The starting design is a minibinder of 85 residues that lays two helices along the largely helical surface of its target, a DUF5082 domain-containing protein from Listeria.

Target: MTNKLKQINNTLQDLELELSRTKRKREDLEEVDTFGYTTRNKCDNLFAEIAHFWKGDTATRFLNNSYEDTAFKINKLQRDAYQQIEHLAEEERKIKTTINTTEDLYYQEKKRLLEEDN

Starting design: SRDERREIRKKVRKHLIRRFDDMLDDVREDRDERRRERRDRRDRDDRADDDKRTKTLIELLRKLFYDMLKKFDQADFEDDEEELP

A model of the two together, with the target as the first chain:
């Protein structure tokens, strides 16, 4: 393998590693979004359980306020995760484009070397 | 009666704390499962990302239930002070 083909191949290996790491980070953030849903369900179940043994105007106000605060905090977590997911998806597209152009360079150099031998 | 309201207050507070502890345990179990699934790579970045994820989720849960407990304690104190026998 020539020095130039070796350089291009090393670049491709680095790009594939970067793509894999970026995709994993995005997938982990998508699981944070799922955590948001799961946590809201657990909190809703908690509020329903409390409502069984605590009744009255004070209890109703507390539970309504707790529901709204829970939704607000979890929506903030999910919005922050979504913004990062969008950023990582754009990085993935850029890395994929660079991989494609680098693969074209590899093919062109290999073709050039075959023509030189003939 | 005041005794009944005091016992309800204790029961609600204990229930909140127990549920918070359960949710923290779930976050820690999720981290341990992720570490088992990723052990082949031993990538330093993956371990740092897992630790940061766990810290963020625990901080959310702590803030959420701390604020709930504060609001609960404020409501109960007002009722106790104003009740006639």
């Amino acid at each position: 393998m020539t020095n130039k083909l070796k350089q291009i191949n090393n670049t491709l290996q680095d790009l594939e590693l970067e793509l894999s790491r970026t995709k994993r980070k995005r997938e982990d953030l998508e699981e944070v979004d799922t955590f948001g849903y799961t946590t809201r369900n657990k909190c809703d179940n908690l509020f329903a359980e409390i409502a069984h043994f605590w009744k009255g105007d004070t209890a109703t106000r507390f539970l309504n306020n707790s529901y709204e605060d829970t939704a607000f905090k979890i929506n903030k977590l999910q919005r922050d995760a979504y913004q990062q997911i969008e950023h990582l998806a754009e990085e993935e597209r850029k890395i994929k484009t660079t991989i494609n152009t680098t693969e074209d360079l590899y093919y062109q150099e290999k073709k050039r070397l075959l023509e030189e031998d003939n | 009666s005041r005794d009944e309201r005091r016992e309800i207050r204790k029961k609600v507070r204990k229930h909140l704390i127990r549920r918070f502890d359960d949710m923290l345990d779930d976050v820690r179990e999720d981290r341990d499962e992720r570490r088992r699934e990723r052990r082949d790579r031993r990538d330093r970045d993956d371990r740092a990302d897992d630790d940061k994820r766990t810290k963020t989720l625990i901080e959310l849960l702590r803030k959420l239930f701390y604020d709930m407990l504060k609001k609960f304690d404020q409501a109960d104190f007002e009722d106790d002070e104003e009740e006639l026998p």

The binder's first helix runs past the target's Trp54, Phe53, Ile50, Leu46 and Lys42. Its second meets the target's Phe35, Lys73, Phe47 and Phe62, and salt bridges flank this mostly nonpolar strip. Every structure and binding change here is a computer prediction, not an experimental observation. All mutations are in the binder, and each mutant is built on and compared with the template, the best design so far.

Q: What does R19L/D30H do to the starting design?

A: It ranks better and becomes the template. In the first helix, Arg19 lay against the target's Leu46 and formed a salt bridge with Glu49. Leu19 gives up that bridge but nestles among the target's Lys42, Cys43 and Leu46, suggesting that this spot suits a nonpolar side chain. Position 30 makes no lasting contact before or after. Binder Arg53 also picks up the target's Asp28, so the gain cannot be assigned to the leucine alone.

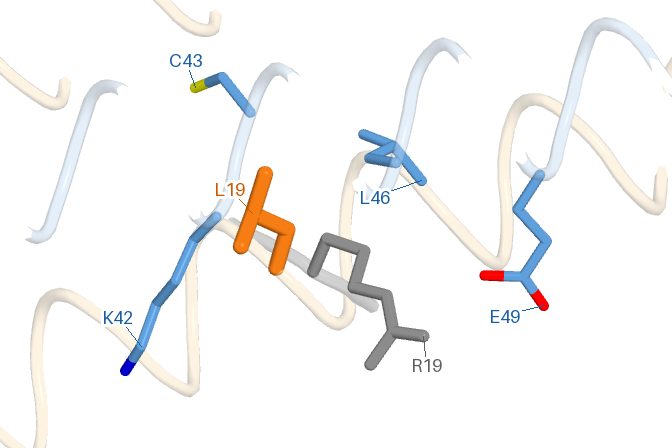
R19L beside the target's Lys42, Cys43, Leu46 and Glu49, with the old side chain gray, the new one orange and target residues blue. The close-ups each come from a single predicted structure, whose polar contacts are dashed; the discussion ignores those that don't recur across predictions.

Q: How does D49Y/L64A fare?

A: A large loss is predicted, and the template stays. In the second helix, Tyr49 rests against the target's Lys25 and Asp28, where the aspartate only grazed Lys25. Leu64, however, covered the target's Thr70 and Lys73, and the much shorter alanine scarcely reaches Lys73. That lost packing is a plausible cause, though the mutations are not separated.

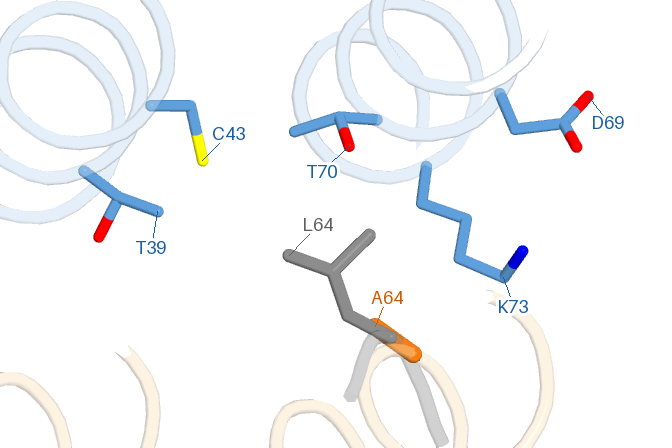
L64A with the target's Thr70, Lys73 and their neighbors.

Q: What comes of K11F/E83M?

A: This mutant ranks far worse and is dropped. Phe11, in the first helix, touches the target's Phe53 just as the lysine did, while position 83 in the tail has no stable contact either way. Nearby, binder Val12 loses the target's Phe53 and binder His15 loses Glu49. The rigid ring may unsettle its neighbors without adding a new partner.

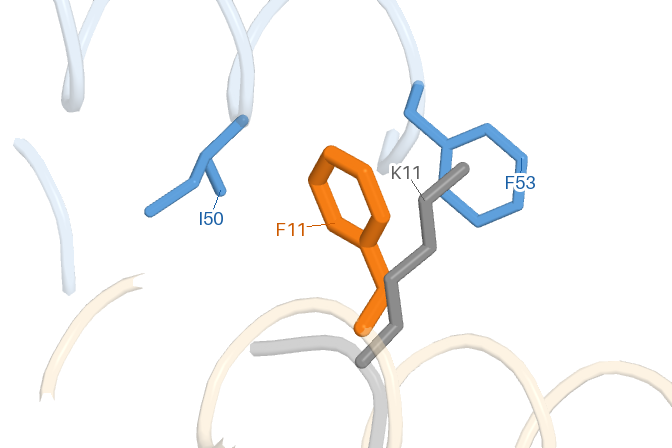
K11F next to the target's Ile50 and Phe53.

Q: What about R53H/L60Y, both in the second helix?

A: The pair is predicted to be harmless but no improvement, so the template stands. His53 stays against the target's Asp28 without the arginine's salt bridge. Leu60 touched the target's Lys73 and Leu77, whereas Tyr60 spans Phe35, Ile74 and Leu77 and hydrogen-bonds to the Lys73 backbone. The wider reach may be offset by the lost bridge.

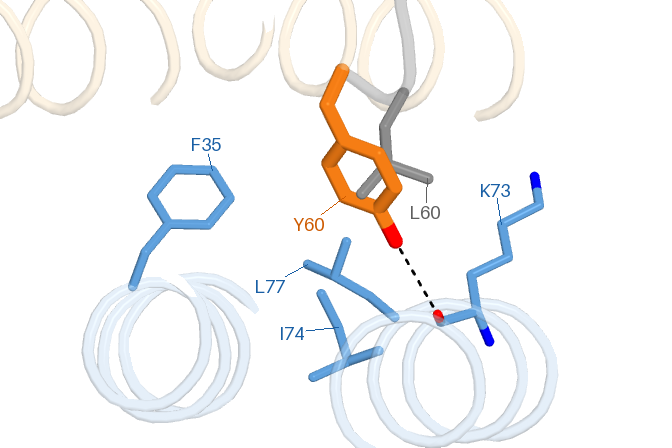
L60Y among the target's Phe35, Lys73, Ile74 and Leu77.

Q: How does the template respond to V12F/L16W/D67K?

A: The mutant ranks far worse and is discarded. Val12 sat against the target's Ile50 and Phe53, Leu16 brushed Leu46 and Phe62, and Asp67 bridged to Lys73 while lying near the like-charged Asp69. The mutant cannot be placed reliably on the target, so its contacts are unknown. Crowding by two large rings on one helix face is a reasonable guess, but the charge reversal could also contribute.

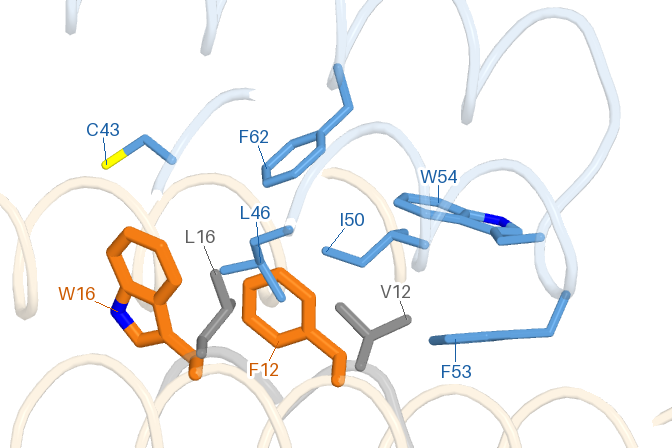
V12F and L16W with the target's Leu46, Ile50, Phe53, Trp54 and Phe62.

Q: What happens with K11F/D67N/M68Y?

A: It is predicted to diminish binding sharply, leaving the template unchanged. Asn67 trades the salt bridge with the target's Lys73 for a hydrogen bond to Asp69. Tyr68 keeps methionine's contact with the target's Phe47, adds Cys43 and Ser66, and hydrogen-bonds to Thr70. Phe11 still meets the target's Phe53, but binder Val12 and His15 lose the same contacts as in the earlier K11F mutant. The repetition casts suspicion on Phe11 without proving it responsible.

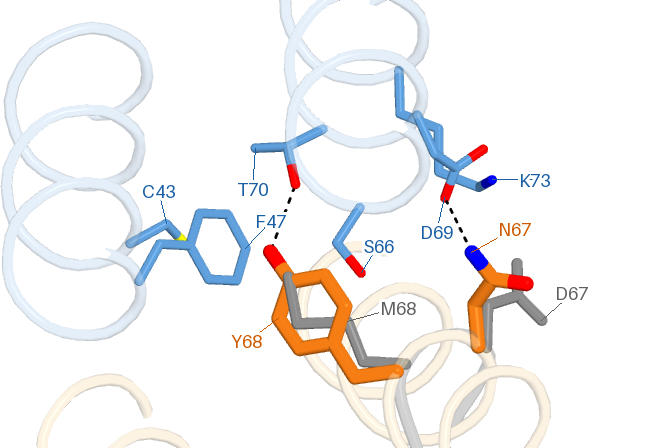
M68Y and D67N near the target's Cys43, Phe47, Ser66, Asp69, Thr70 and Lys73.

Q: Where does K71R/F72L/E82V rank?

A: It ranks better, and all three mutations pass into the new template. At the end of the second helix, Lys71 touched only the target's Phe62. Arg71 also lies along Asn65 and Ser66, hydrogen-bonds to Ser66 and forms a salt bridge with Asp69, as its broad, charged guanidinium group is well suited to do. Leu72 keeps phenylalanine's contacts with the target's Trp54 and Phe62, and Val82 in the tail just skims Phe53.

The binder's Asp76 and Phe77 also gain contacts, with the target's Thr58 and Trp54 respectively. Arginine is an appealing explanation, but the credit is shared. Binder His15 loses the target's Glu49 here too, so that loss alone is unlikely to explain the K11F results.

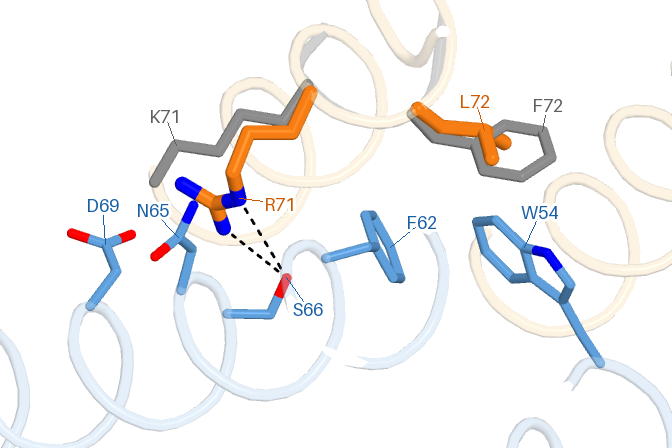
K71R and F72L against the target's Trp54, Phe62, Asn65, Ser66 and Asp69.

Q: What is the effect of L57K/F77L?

A: The ranking hardly moves, and neither mutation is kept. Lys57, in the second helix, still touches the target's Phe35, probably through its hydrocarbon stem, but loses Leu77. In the binder's tail, leucine gives up the contact that Phe77 made with the target's Trp54. Neither lost contact appears essential.

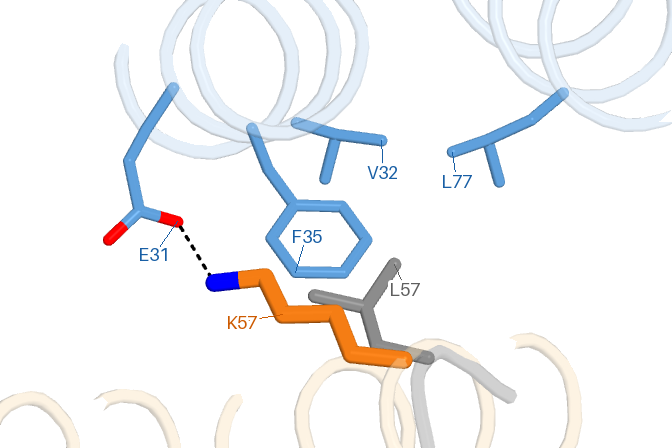
L57K near the target's Val32, Phe35 and Leu77.

Q: And D49F/E81S?

A: Neither gain nor loss is predicted, so the template holds. Phe49 exchanges a salt bridge with the target's Lys25 for nonpolar contact with Lys25 and Leu29, apparently an even trade. Ser81 keeps the glutamate's hydrogen bond to the target's Lys55, which runs between backbones and needs no particular side chain.

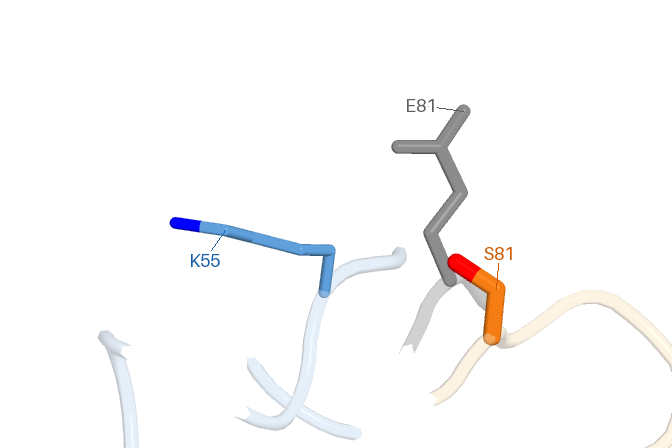
E81S beside the target's Lys55.

Q: What does D49F/R53L/E83D do?

A: It ranks level with the template and is set aside. Phe49 makes the same exchange as before. Leu53 touches the target's Asp28 and Val32 but cannot form the arginine's salt bridge, and Asp83 loses a backbone hydrogen bond to the target's Phe53. As with histidine at 53, the bridge seems dispensable.

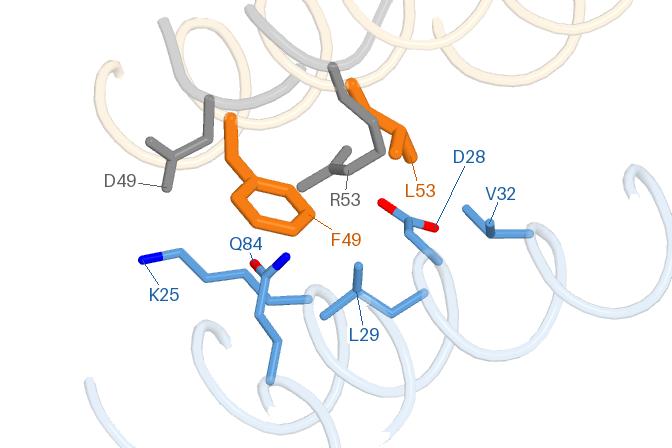
R53L and D49F with the target's Lys25, Asp28, Leu29 and Val32.

Q: How does D22S/L57K/D67S compare?

A: The changes are predicted to be harmless, with no gain to carry forward. Ser22 drops a salt bridge to the target's Lys42, and Lys57 again keeps Phe35 but not Leu77. Ser67 loses the bridge to the target's Lys73, yet replaces a like-charge encounter with Asp69 by a hydrogen bond. Losing binder Asp67 therefore seems insufficient to explain the earlier large losses.

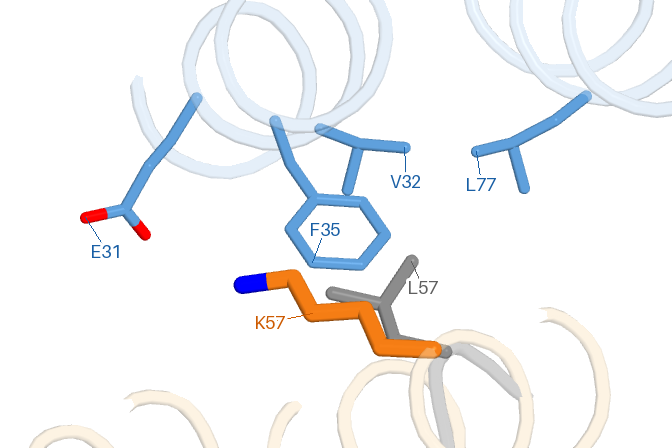
L57K alongside the target's Glu31, Val32, Phe35 and Leu77.

Q: What follows from M23E/L57F/F65W?

A: Predicted binding is about unchanged, as is the choice of template. Glu23 gives up methionine's contact with the target's Thr39 and forms a salt bridge with Lys42. Phe57 adds the target's Val32 to Phe35 and Leu77, while Trp65 loses faint contacts with Cys43 and Leu46. Position 57 seems to accept quite different long or bulky side chains.

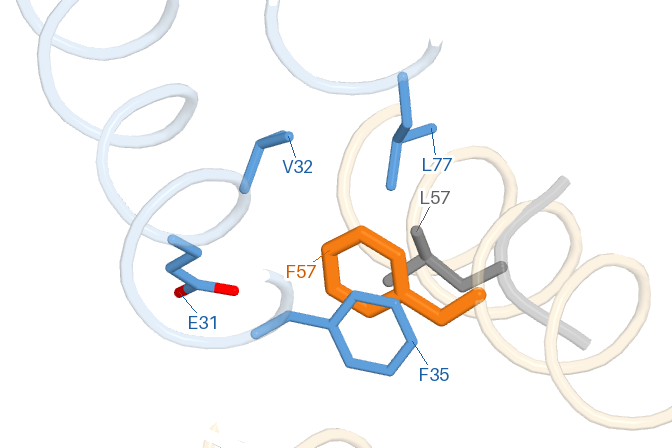
L57F among the target's Val32, Phe35 and Leu77.

Q: What about D49F/K63S/F77L?

A: The result is a tie, and the template remains. Phe49 again lies on the target's Lys25 and Leu29. Ser63 hydrogen-bonds to the target's Lys73 where the lysine simply leaned on it, and the binder's Leu77 this time reaches Trp54 and Thr58. With a ring repeatedly tolerated at 49, L64A looks the likelier source of the D49Y/L64A loss, although tyrosine is not phenylalanine.

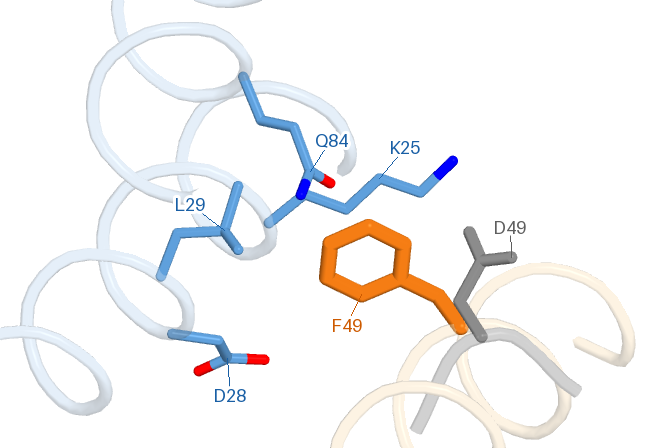
D49F beside the target's Lys25, Asp28 and Leu29.

Q: How does L64I/E81S/E83D turn out?

A: It ranks about the same and is not adopted. Ile64 preserves leucine's contacts with the target's Thr70 and Lys73, as alanine did not, which suggests that nonpolar bulk matters here more than exact shape. Ser81 and Asp83 lose their backbone hydrogen bonds to the target's Lys55 and Phe53 at no evident cost.

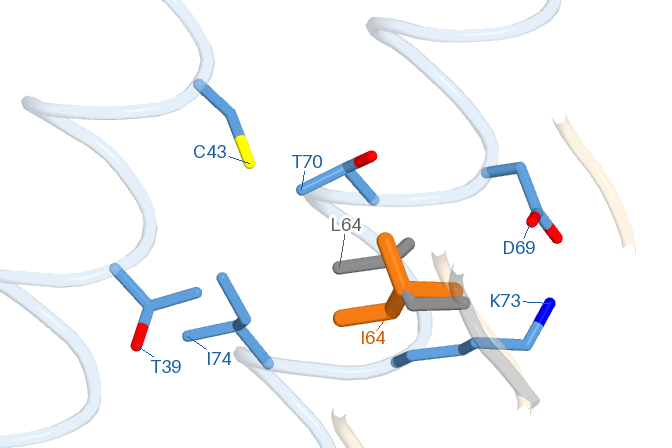
L64I with the target's Thr70, Lys73 and surrounding residues.

Q: What does L16V/L60F/A75I bring?

A: The predicted effect is neutral, so the template stays. The smaller Val16 loosens its contact with the target's Leu46. Phe60 adds the target's Phe35, Thr39 and Ile74 to Lys73 and Leu77, and Ile75 settles against Thr58 and Phe62, where alanine only brushed Thr58. As with Tyr60, a ring broadens the contact without lifting the mutant's rank.

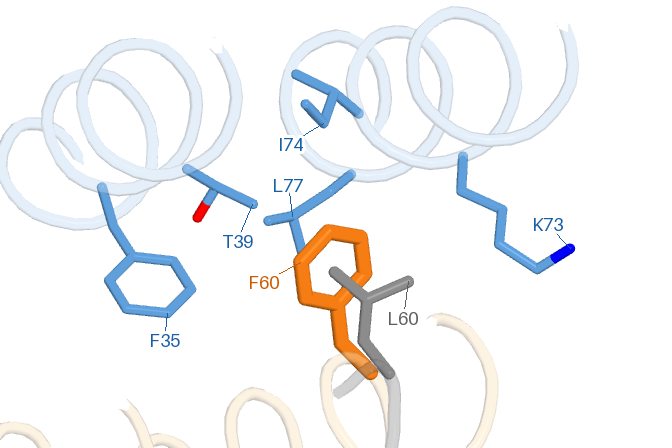
L60F among the target's Phe35, Thr39, Lys73, Ile74 and Leu77.

Q: What happens with R34Q/D46E/M68I?

A: It ranks no better or worse, and is not retained. Gln34, like the arginine, only skims the target's Asp28 and Glu31. Glu46 loses the aspartate's salt bridge to the target's Arg21. Ile68 keeps the target's Phe47 and exchanges Ser66 for Phe62, so another aliphatic side chain seems able to stand in for methionine.

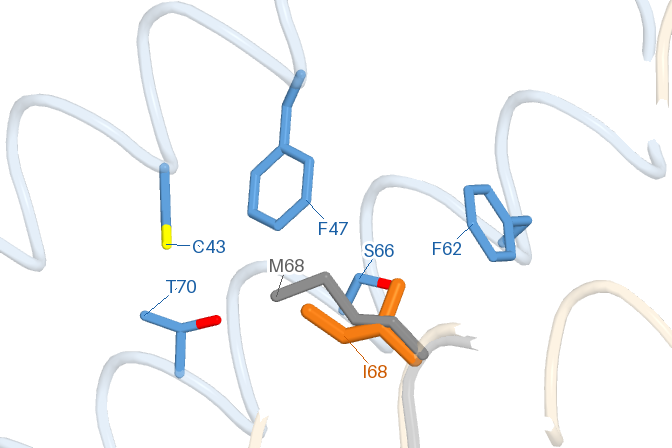
M68I near the target's Phe47, Phe62 and Ser66.

The best design overall carries R19L/D30H/K71R/F72L/E82V. It ranks far better than the start, and its interface is predicted with confidence.

Final design: SRDERREIRKKVRKHLIRLFDDMLDDVREHRDERRRERRDRRDRDDRADDDKRTKTLIELLRKLFYDMLKRLDQADFEDDEVELP

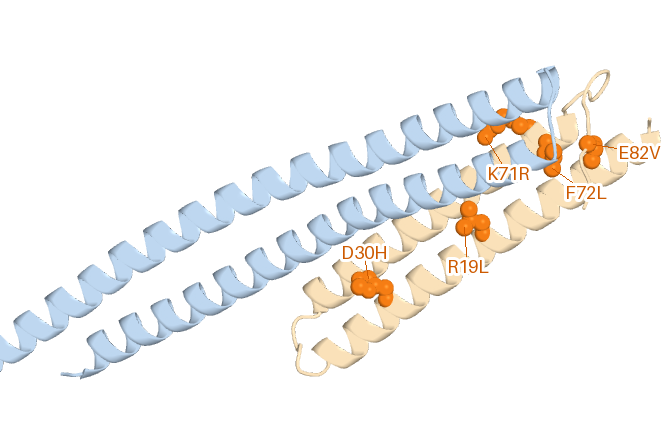
The final complex, with the target pale blue, the binder pale orange and side chains that differ from the start as orange spheres.

The predictions favor a binder that covers the target's nonpolar strip with moderately sized side chains. Binder Ile8, Val12 and Leu72 serve the aromatic patch of Phe53, Trp54 and Phe62, and Leu19 sits by the target's Cys43 and Leu46. Leucine or isoleucine at 64 covers the target's Thr70 and Lys73, while methionine or isoleucine at 68 meets Phe47. Among polar residues, the best candidate is Arg71, reaching the target's Ser66 and Asp69, though neither it nor Leu19 is tested alone.

Binder positions 49, 53, 57 and 60 tolerate variety, and neither extra contact there nor any particular flanking salt bridge appears decisive. The changes to avoid, each seen only alongside other mutations, are phenylalanine at 11, alanine at 64, and large rings at 12 and 16 combined with lysine at 67.